# Recognizing an arginine-rich strand edge on a DUF192 protein

A phenylalanine sits in a loop of the DUF192 domain-containing protein from Conexibacter, beside a β-strand flanked by arginines. This site is the target of a 70-residue minibinder.

Target sequence: MCPNRLLPLARQPLLPPLDRLDARRAATPLARLRGLAGIAPDEVAATTALLLPRTRSIHTFAMRFPLDLVWIGHDGRAVRIDAAVPPRRLRACARAAEVLELPAGTALVARLRPGAPVR

Starting binder: GLAEILARMPRLAAKYVEEYRRAMENDDDGYIDIDLDEAKEELGEVSEEDEMYFTYFLMFLLRREEEEEQ

The predicted pose of the binder on its target:
């Protein structure tokens, strides 16, 4: 189920295997700043994901569950994958052009490796 | 008090922005992981609201750095 806060956001197509995610695009500065912060664990499904375009830094300060992060380079390929990032962190990756945030523990991210095409 | 907090926040933010700039100049290992619990310890006795303000202020500064590189 898509969290209510994410429903207005445009869907973001991704390449297999991530095309099974209900990924949305954070197009505004506020959406990029908030990320998935504040969303209750019971509002989020394993398939929930948010792409932050033009973004090389994220925070998990107000997160209520750990995140998996897929850092995506300018060529649409994963450059780094961070699993189970706990709340209260700030992360940045110089080689990223954008970052995908999703609840930690999805099997789909476990199949990715750096270099994999993501979009 | 508030005055002490307002003095510490810009200094700590500047330290992290410098770390970010150095990481962005590194072709191979430009990665940063900041533990916000450690940031809280350096800020001192601050409320969760103050921590949120600091975090969003720092994100704003880092995002400004990212845009200037475009």
């Amino acid at each position: 189920m898509c969290p209510n806060r994410l429903l207005p956001l445009a869907r973001q197509p991704l390449l297999p295997p991530l095309d099974r995610l209900d990924a949305r695009r954070a197009a505004t500065p506020l959406a990029r700043l908030r990320g998935l912060a504040g969303i209750a664990p019971d509002e989020v499904a394993a398939t929930t994901a948010l792409l932050l375009p033009r973004t090389r830094s994220i925070h998990t300060f107000a997160m209520r569950f750990p995140l998996d992060l897929v850092w995506i380079g300018h060529d649409g390929r994963a450059v780094r994958i961070d699993a189970a990032v706990p709340p209260r962190r700030l992360r940045a990756c110089a080689r990223a052009a954008e970052v995908l945030e999703l609840p930690a523990g999805t099997a789909l991210v476990a199949r990715l490796r750096p270099g994999a095409p993501v979009r | 008090g508030l005055a002490e907090i307002l003095a510490r926040m810009p200094r700590l933010a500047a330290k992290y922005v410098e770390e970010y700039r150095r990481a962005m100049e590194n072709d191979d290992d430009g990665y940063i992981d900041i533990d916000l619990d450690e940031a809280k310890e350096e800020l001192g006795e601050v409320s969760e609201e103050d921590e949120m303000y600091f975090t969003y202020f720092l994100m704003f500064l880092l995002r400004r750095e990212e845009e200037e590189e475009q």

The binder pairs its strand with target residues 90 to 92 and lays its third helix across that phenylalanine, Phe61. All structures and binding effects here are computed predictions, not experimental findings. Each mutant is compared with the parent sequence, the best binder up to that point.

## The strand pair and neighboring helix

Ile34Asp scores far below the parent sequence. The binder's isoleucine packs against target Leu90 and shares a backbone hydrogen bond with it, whereas aspartate keeps neither contact. Binder Gly30 also loses its backbone bond to target Ala94, suggesting that a charge beside the leucine unsettles the wider pairing.

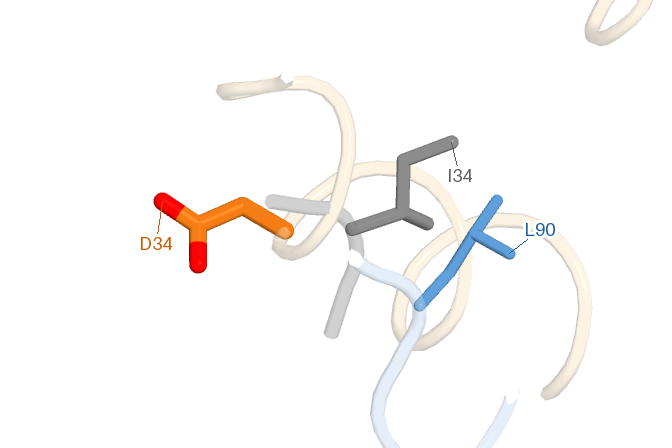
Ile34Asp beside target Leu90, with the old side chain gray, the new one orange and target residues blue. In every panel, a dashed line is a polar contact in that particular model; the discussion ignores those that don't recur across predictions.

With Tyr31Phe+Tyr56Lys, predicted affinity falls sharply. Lacking a hydroxyl, binder residue 31 loses its hydrogen bonds to target Asp82 and Arg91, along with its contact with Cys93. In the helix, lysine gives up the tyrosine's packing on target Leu33 and His59. Either loss could be responsible.

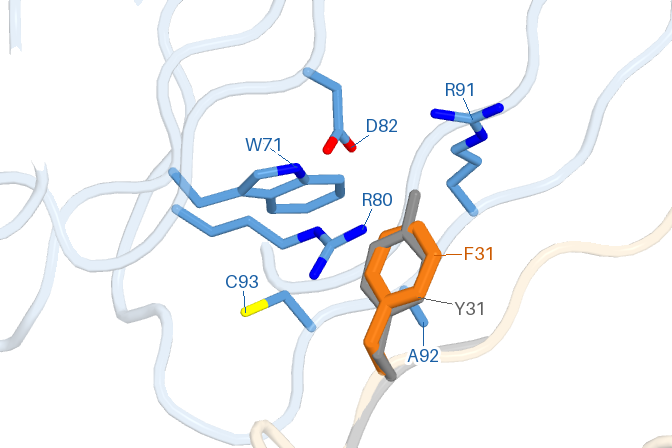
Tyr31Phe with target Trp71, Arg80, Asp82, Arg91 and Cys93.

Arg63Asp scores above the parent sequence and is carried forward. The binder's arginine hydrogen-bonds to target Ser57 and the backbone of target Arg32, but lies close to the latter's positive charge. Aspartate keeps a bond to Ser57 and removes the like-charge pairing, a plausible source of the gain. Elsewhere, binder Asp29 gains a backbone bond to target Arg95.

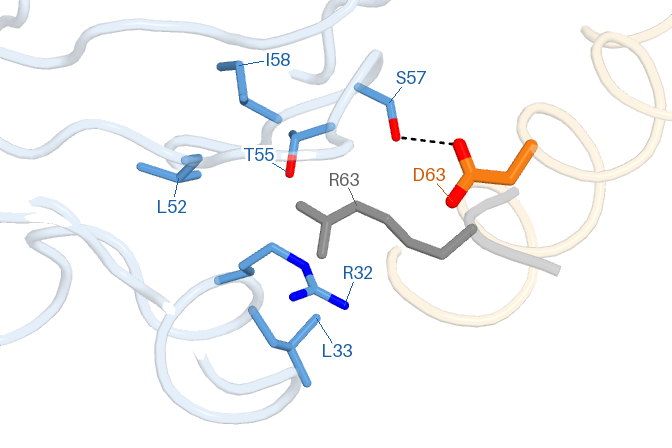
Arg63Asp near target Arg32, Leu33, Ser57 and Ile58.

## Side chains along the binder strand

Ile34Val leaves predicted affinity essentially unchanged, and isoleucine stays. The shorter valine no longer packs on target Leu90 but preserves the backbone bond, so this particular side-chain contact appears dispensable.

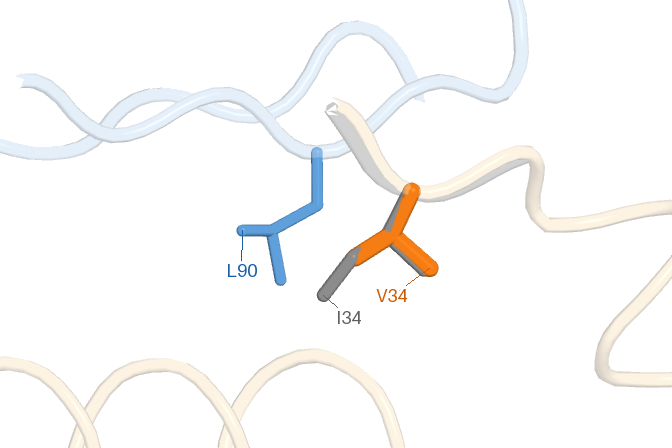
Ile34Val beside target Leu90.

Ile32Leu scores level with the parent sequence and is not adopted. Leucine likewise retains the backbone bond, here to target Ala92, while giving up the packing against it.

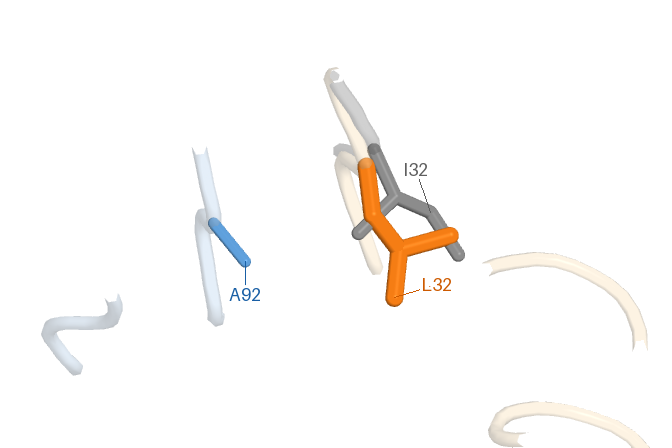
Ile32Leu beside target Ala92.

Ile34Met is far less likely to bind, by the model. No reliable complex emerges to compare with isoleucine's hold on target Leu90. Taken with aspartate and valine, this suggests that hydrophobicity alone is insufficient: binder position 34 seems to need a compact, β-branched side chain, a shape that favors strands.

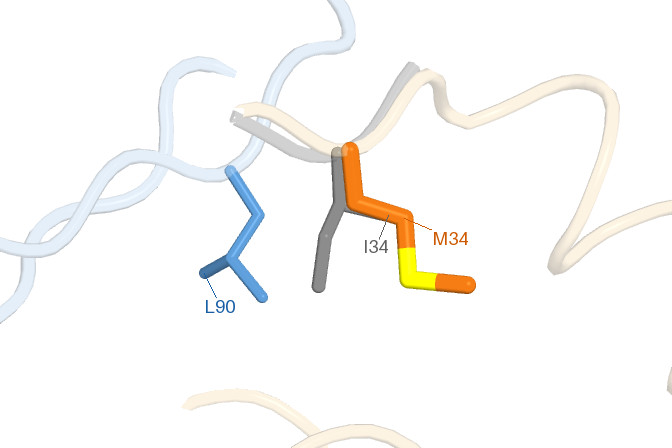
Ile34Met beside target Leu90.

Predicted affinity falls steeply for Tyr31Phe+Ile32Thr. Threonine keeps both of isoleucine's contacts with target Ala92, while phenylalanine loses the hydrogen bonds to target Asp82 and Arg91 and the packing on Trp71 and Cys93. Both mutants carrying Tyr31Phe fare badly, which casts suspicion on the missing hydroxyl, although neither isolates it.

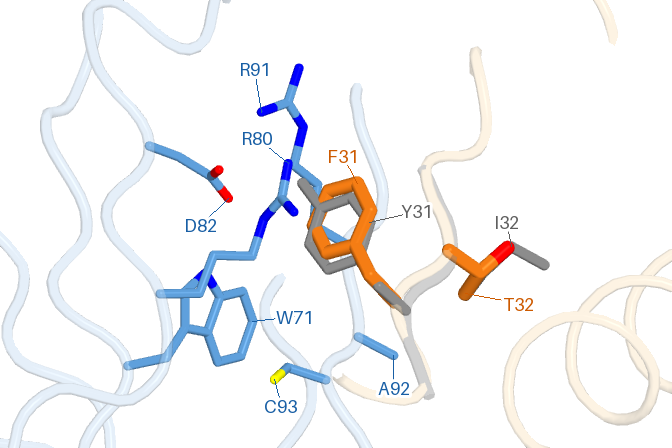
Tyr31Phe+Ile32Thr with target Trp71, Asp82, Arg91, Ala92 and Cys93.

## Around target Phe61 and the nearby arginines

Glu48Arg+Glu51Pro scores far below the parent sequence. Both binder glutamates rest against target Phe61, and Glu51 forms a salt bridge with target Arg88. The mutant cannot be placed with confidence. Proline may disrupt the helix and arginine may be repelled by the basic surface, but their effects cannot be separated.

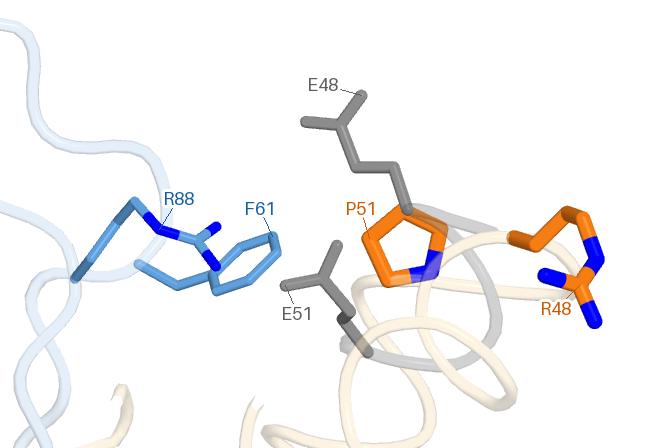
Glu48Arg+Glu51Pro laid onto the parent's pose, with target Phe61 and Arg88.

By the model, Asp33Gln+Met59Tyr is much less likely to bind. In the parent sequence, binder Asp33 forms salt bridges with target Arg89 and Arg91, and binder Met59 fits against target Ser57, Ile58, His59 and Leu90. The mutant's position is uncertain. Neutral glutamine cannot form those bridges, and a rigid ring may not fit where methionine does, so either substitution could be at fault.

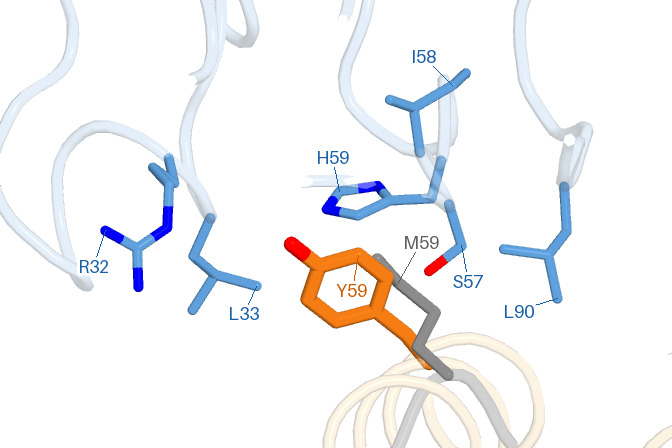
Met59Tyr among target Ser57, Ile58, His59 and Leu90.

Lys40His brings a large fall in predicted affinity. The binder's lysine only grazes target Arg88, whereas histidine hydrogen-bonds to it and packs on target Phe61. These added contacts do not explain the result.

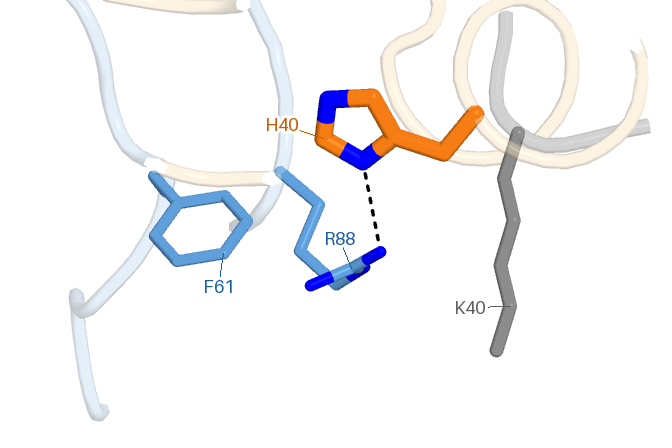
Lys40His with target Phe61 and Arg88.

Leu36Gln scores far below the parent sequence. The binder's leucine nestles against target Phe61, Arg88 and Arg89 and makes a backbone bond to Arg88. Glutamine yields no dependable arrangement, perhaps because its polar amide is poorly suited to lying against an aromatic ring and the hydrocarbon stems of arginines.

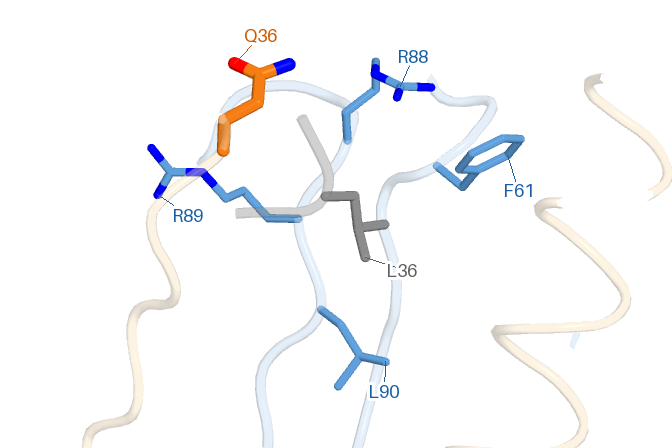
Leu36Gln laid onto the parent's pose, with target Phe61, Arg88, Arg89 and Leu90.

## The rim of the interface

Predicted affinity rises with Glu65Ala+Glu66Ala, and both substitutions join Asp63 in the parent sequence. Binder position 65 makes no lasting target contact in either form. At 66, alanine still packs on target Arg56 but gives up a salt bridge to it and contact with target Ala94. Meanwhile, binder Leu62 regains packing on target Leu90. Alanine's preference for helices, or less crowding of negative charge, may help, though neither substitution can be credited alone.

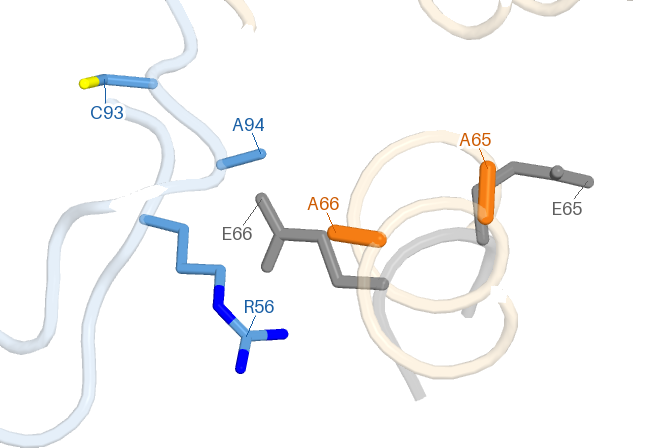
Glu65Ala+Glu66Ala with target Arg56, Cys93 and Ala94.

Gly30Pro+Ile34Val scores about the same as the parent sequence, which stands. Proline keeps the backbone bond to target Ala94 and adds packing on Ala94 and Arg95, but binder Asp29 loses its backbone bonds to both, possibly offsetting the gain. Valine again keeps only the backbone bond to target Leu90.

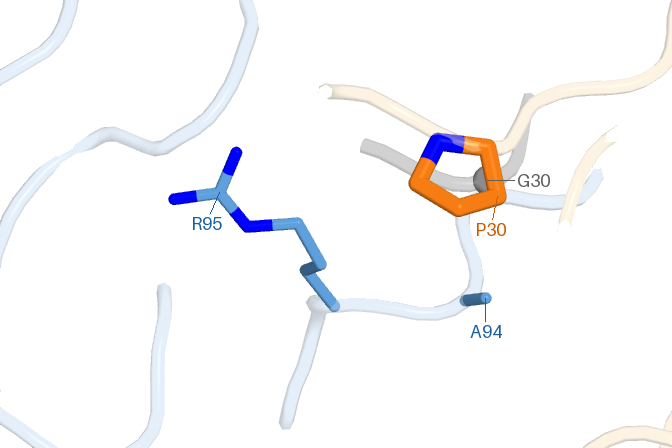
Gly30Pro beside target Ala94 and Arg95.

Ile32Leu+Glu51Met is about as likely to bind as the parent sequence, by the model, and is set aside. Leucine again loses packing on target Ala92 while holding the backbone bond. Methionine stays against target Phe61 but cannot form the salt bridge to target Arg88. Binder Glu48 leaves Phe61 and takes up that bridge, which may compensate.

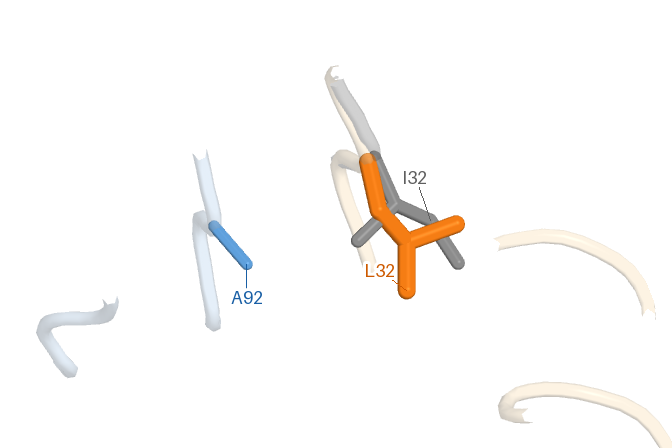
Ile32Leu next to target Ala92.

Predicted affinity holds steady with Met24Ile+Glu48Asp, so neither is kept. Isoleucine packs on target Ala94 as methionine does, while the shorter aspartate scarcely reaches target Phe61. Binder Glu67 gains a salt bridge to target Arg56, with no evident net benefit.

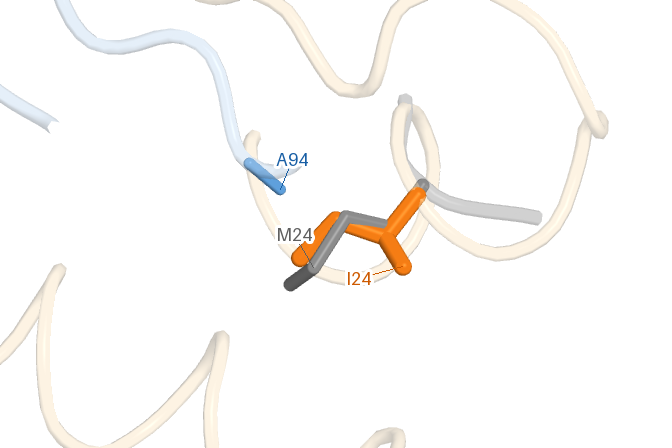
Met24Ile beside target Ala94.

Gly30Pro+Lys40Arg also scores on a par with the parent sequence and is not retained. Proline again adds packing on target Ala94 and Arg95 as binder Asp29 loses its backbone bonds. Arginine, replacing a lysine that only brushes target Arg88, brings its positive charge close to that residue. The combination tolerates this, so like charges are not always costly here.

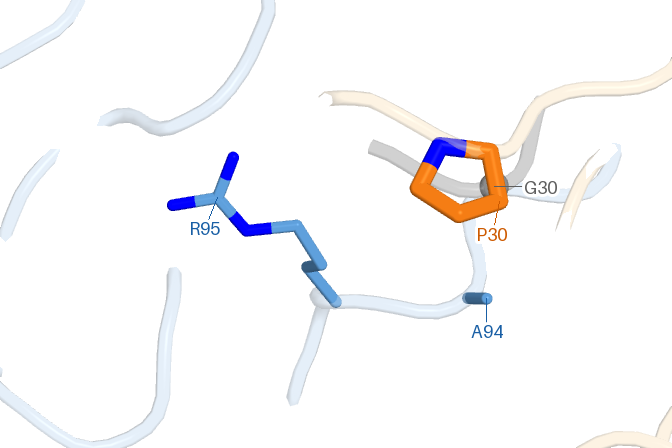
Gly30Pro next to target Ala94 and Arg95.

## What the target asks of a binder

The best design is Arg63Asp+Glu65Ala+Glu66Ala, which scores far above the starting binder and has a confidently predicted interface.

Its sequence: GLAEILARMPRLAAKYVEEYRRAMENDDDGYIDIDLDEAKEELGEVSEEDEMYFTYFLMFLLDRAAEEEQ

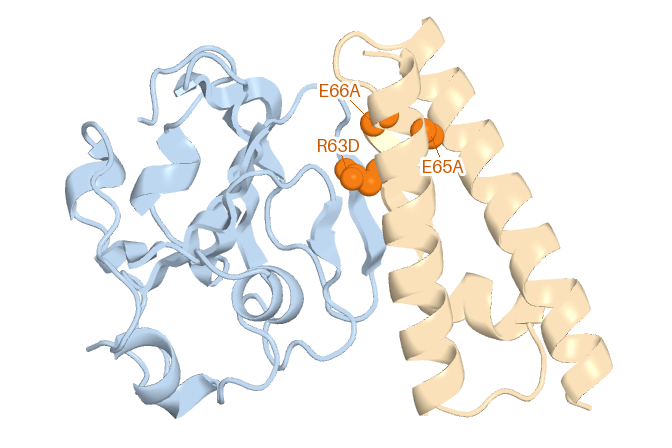
The whole final complex, with the target pale blue, the binder pale orange and the side chains that differ from the start as orange spheres.

The predictions favor a binder whose residues 30, 32, 34 and 36 make backbone bonds to target Ala94, Ala92, Leu90 and Arg88, respectively. They favor isoleucine or valine at binder position 34 and leucine at 36, while 32 accepts isoleucine or leucine. On evidence from paired substitutions only, they also support keeping Tyr31 for its hydrogen bonds, Asp33 between two target arginines, and Tyr56 and Met59 against target His59.

Along the binder's third helix, the model prefers aspartate to arginine at 63, near target Arg32, and the alanine pair to glutamates at 65 and 66. An acid at 48 or 51 remains available to target Arg88 in the tolerated mutants.

The substitutions to avoid, by these predictions, are aspartate or methionine at binder position 34, glutamine at 36 and histidine at 40. Removing the Tyr31 hydroxyl and combining Glu48Arg with Glu51Pro also look risky. Extra contacts alone do not reliably raise predicted affinity for this target.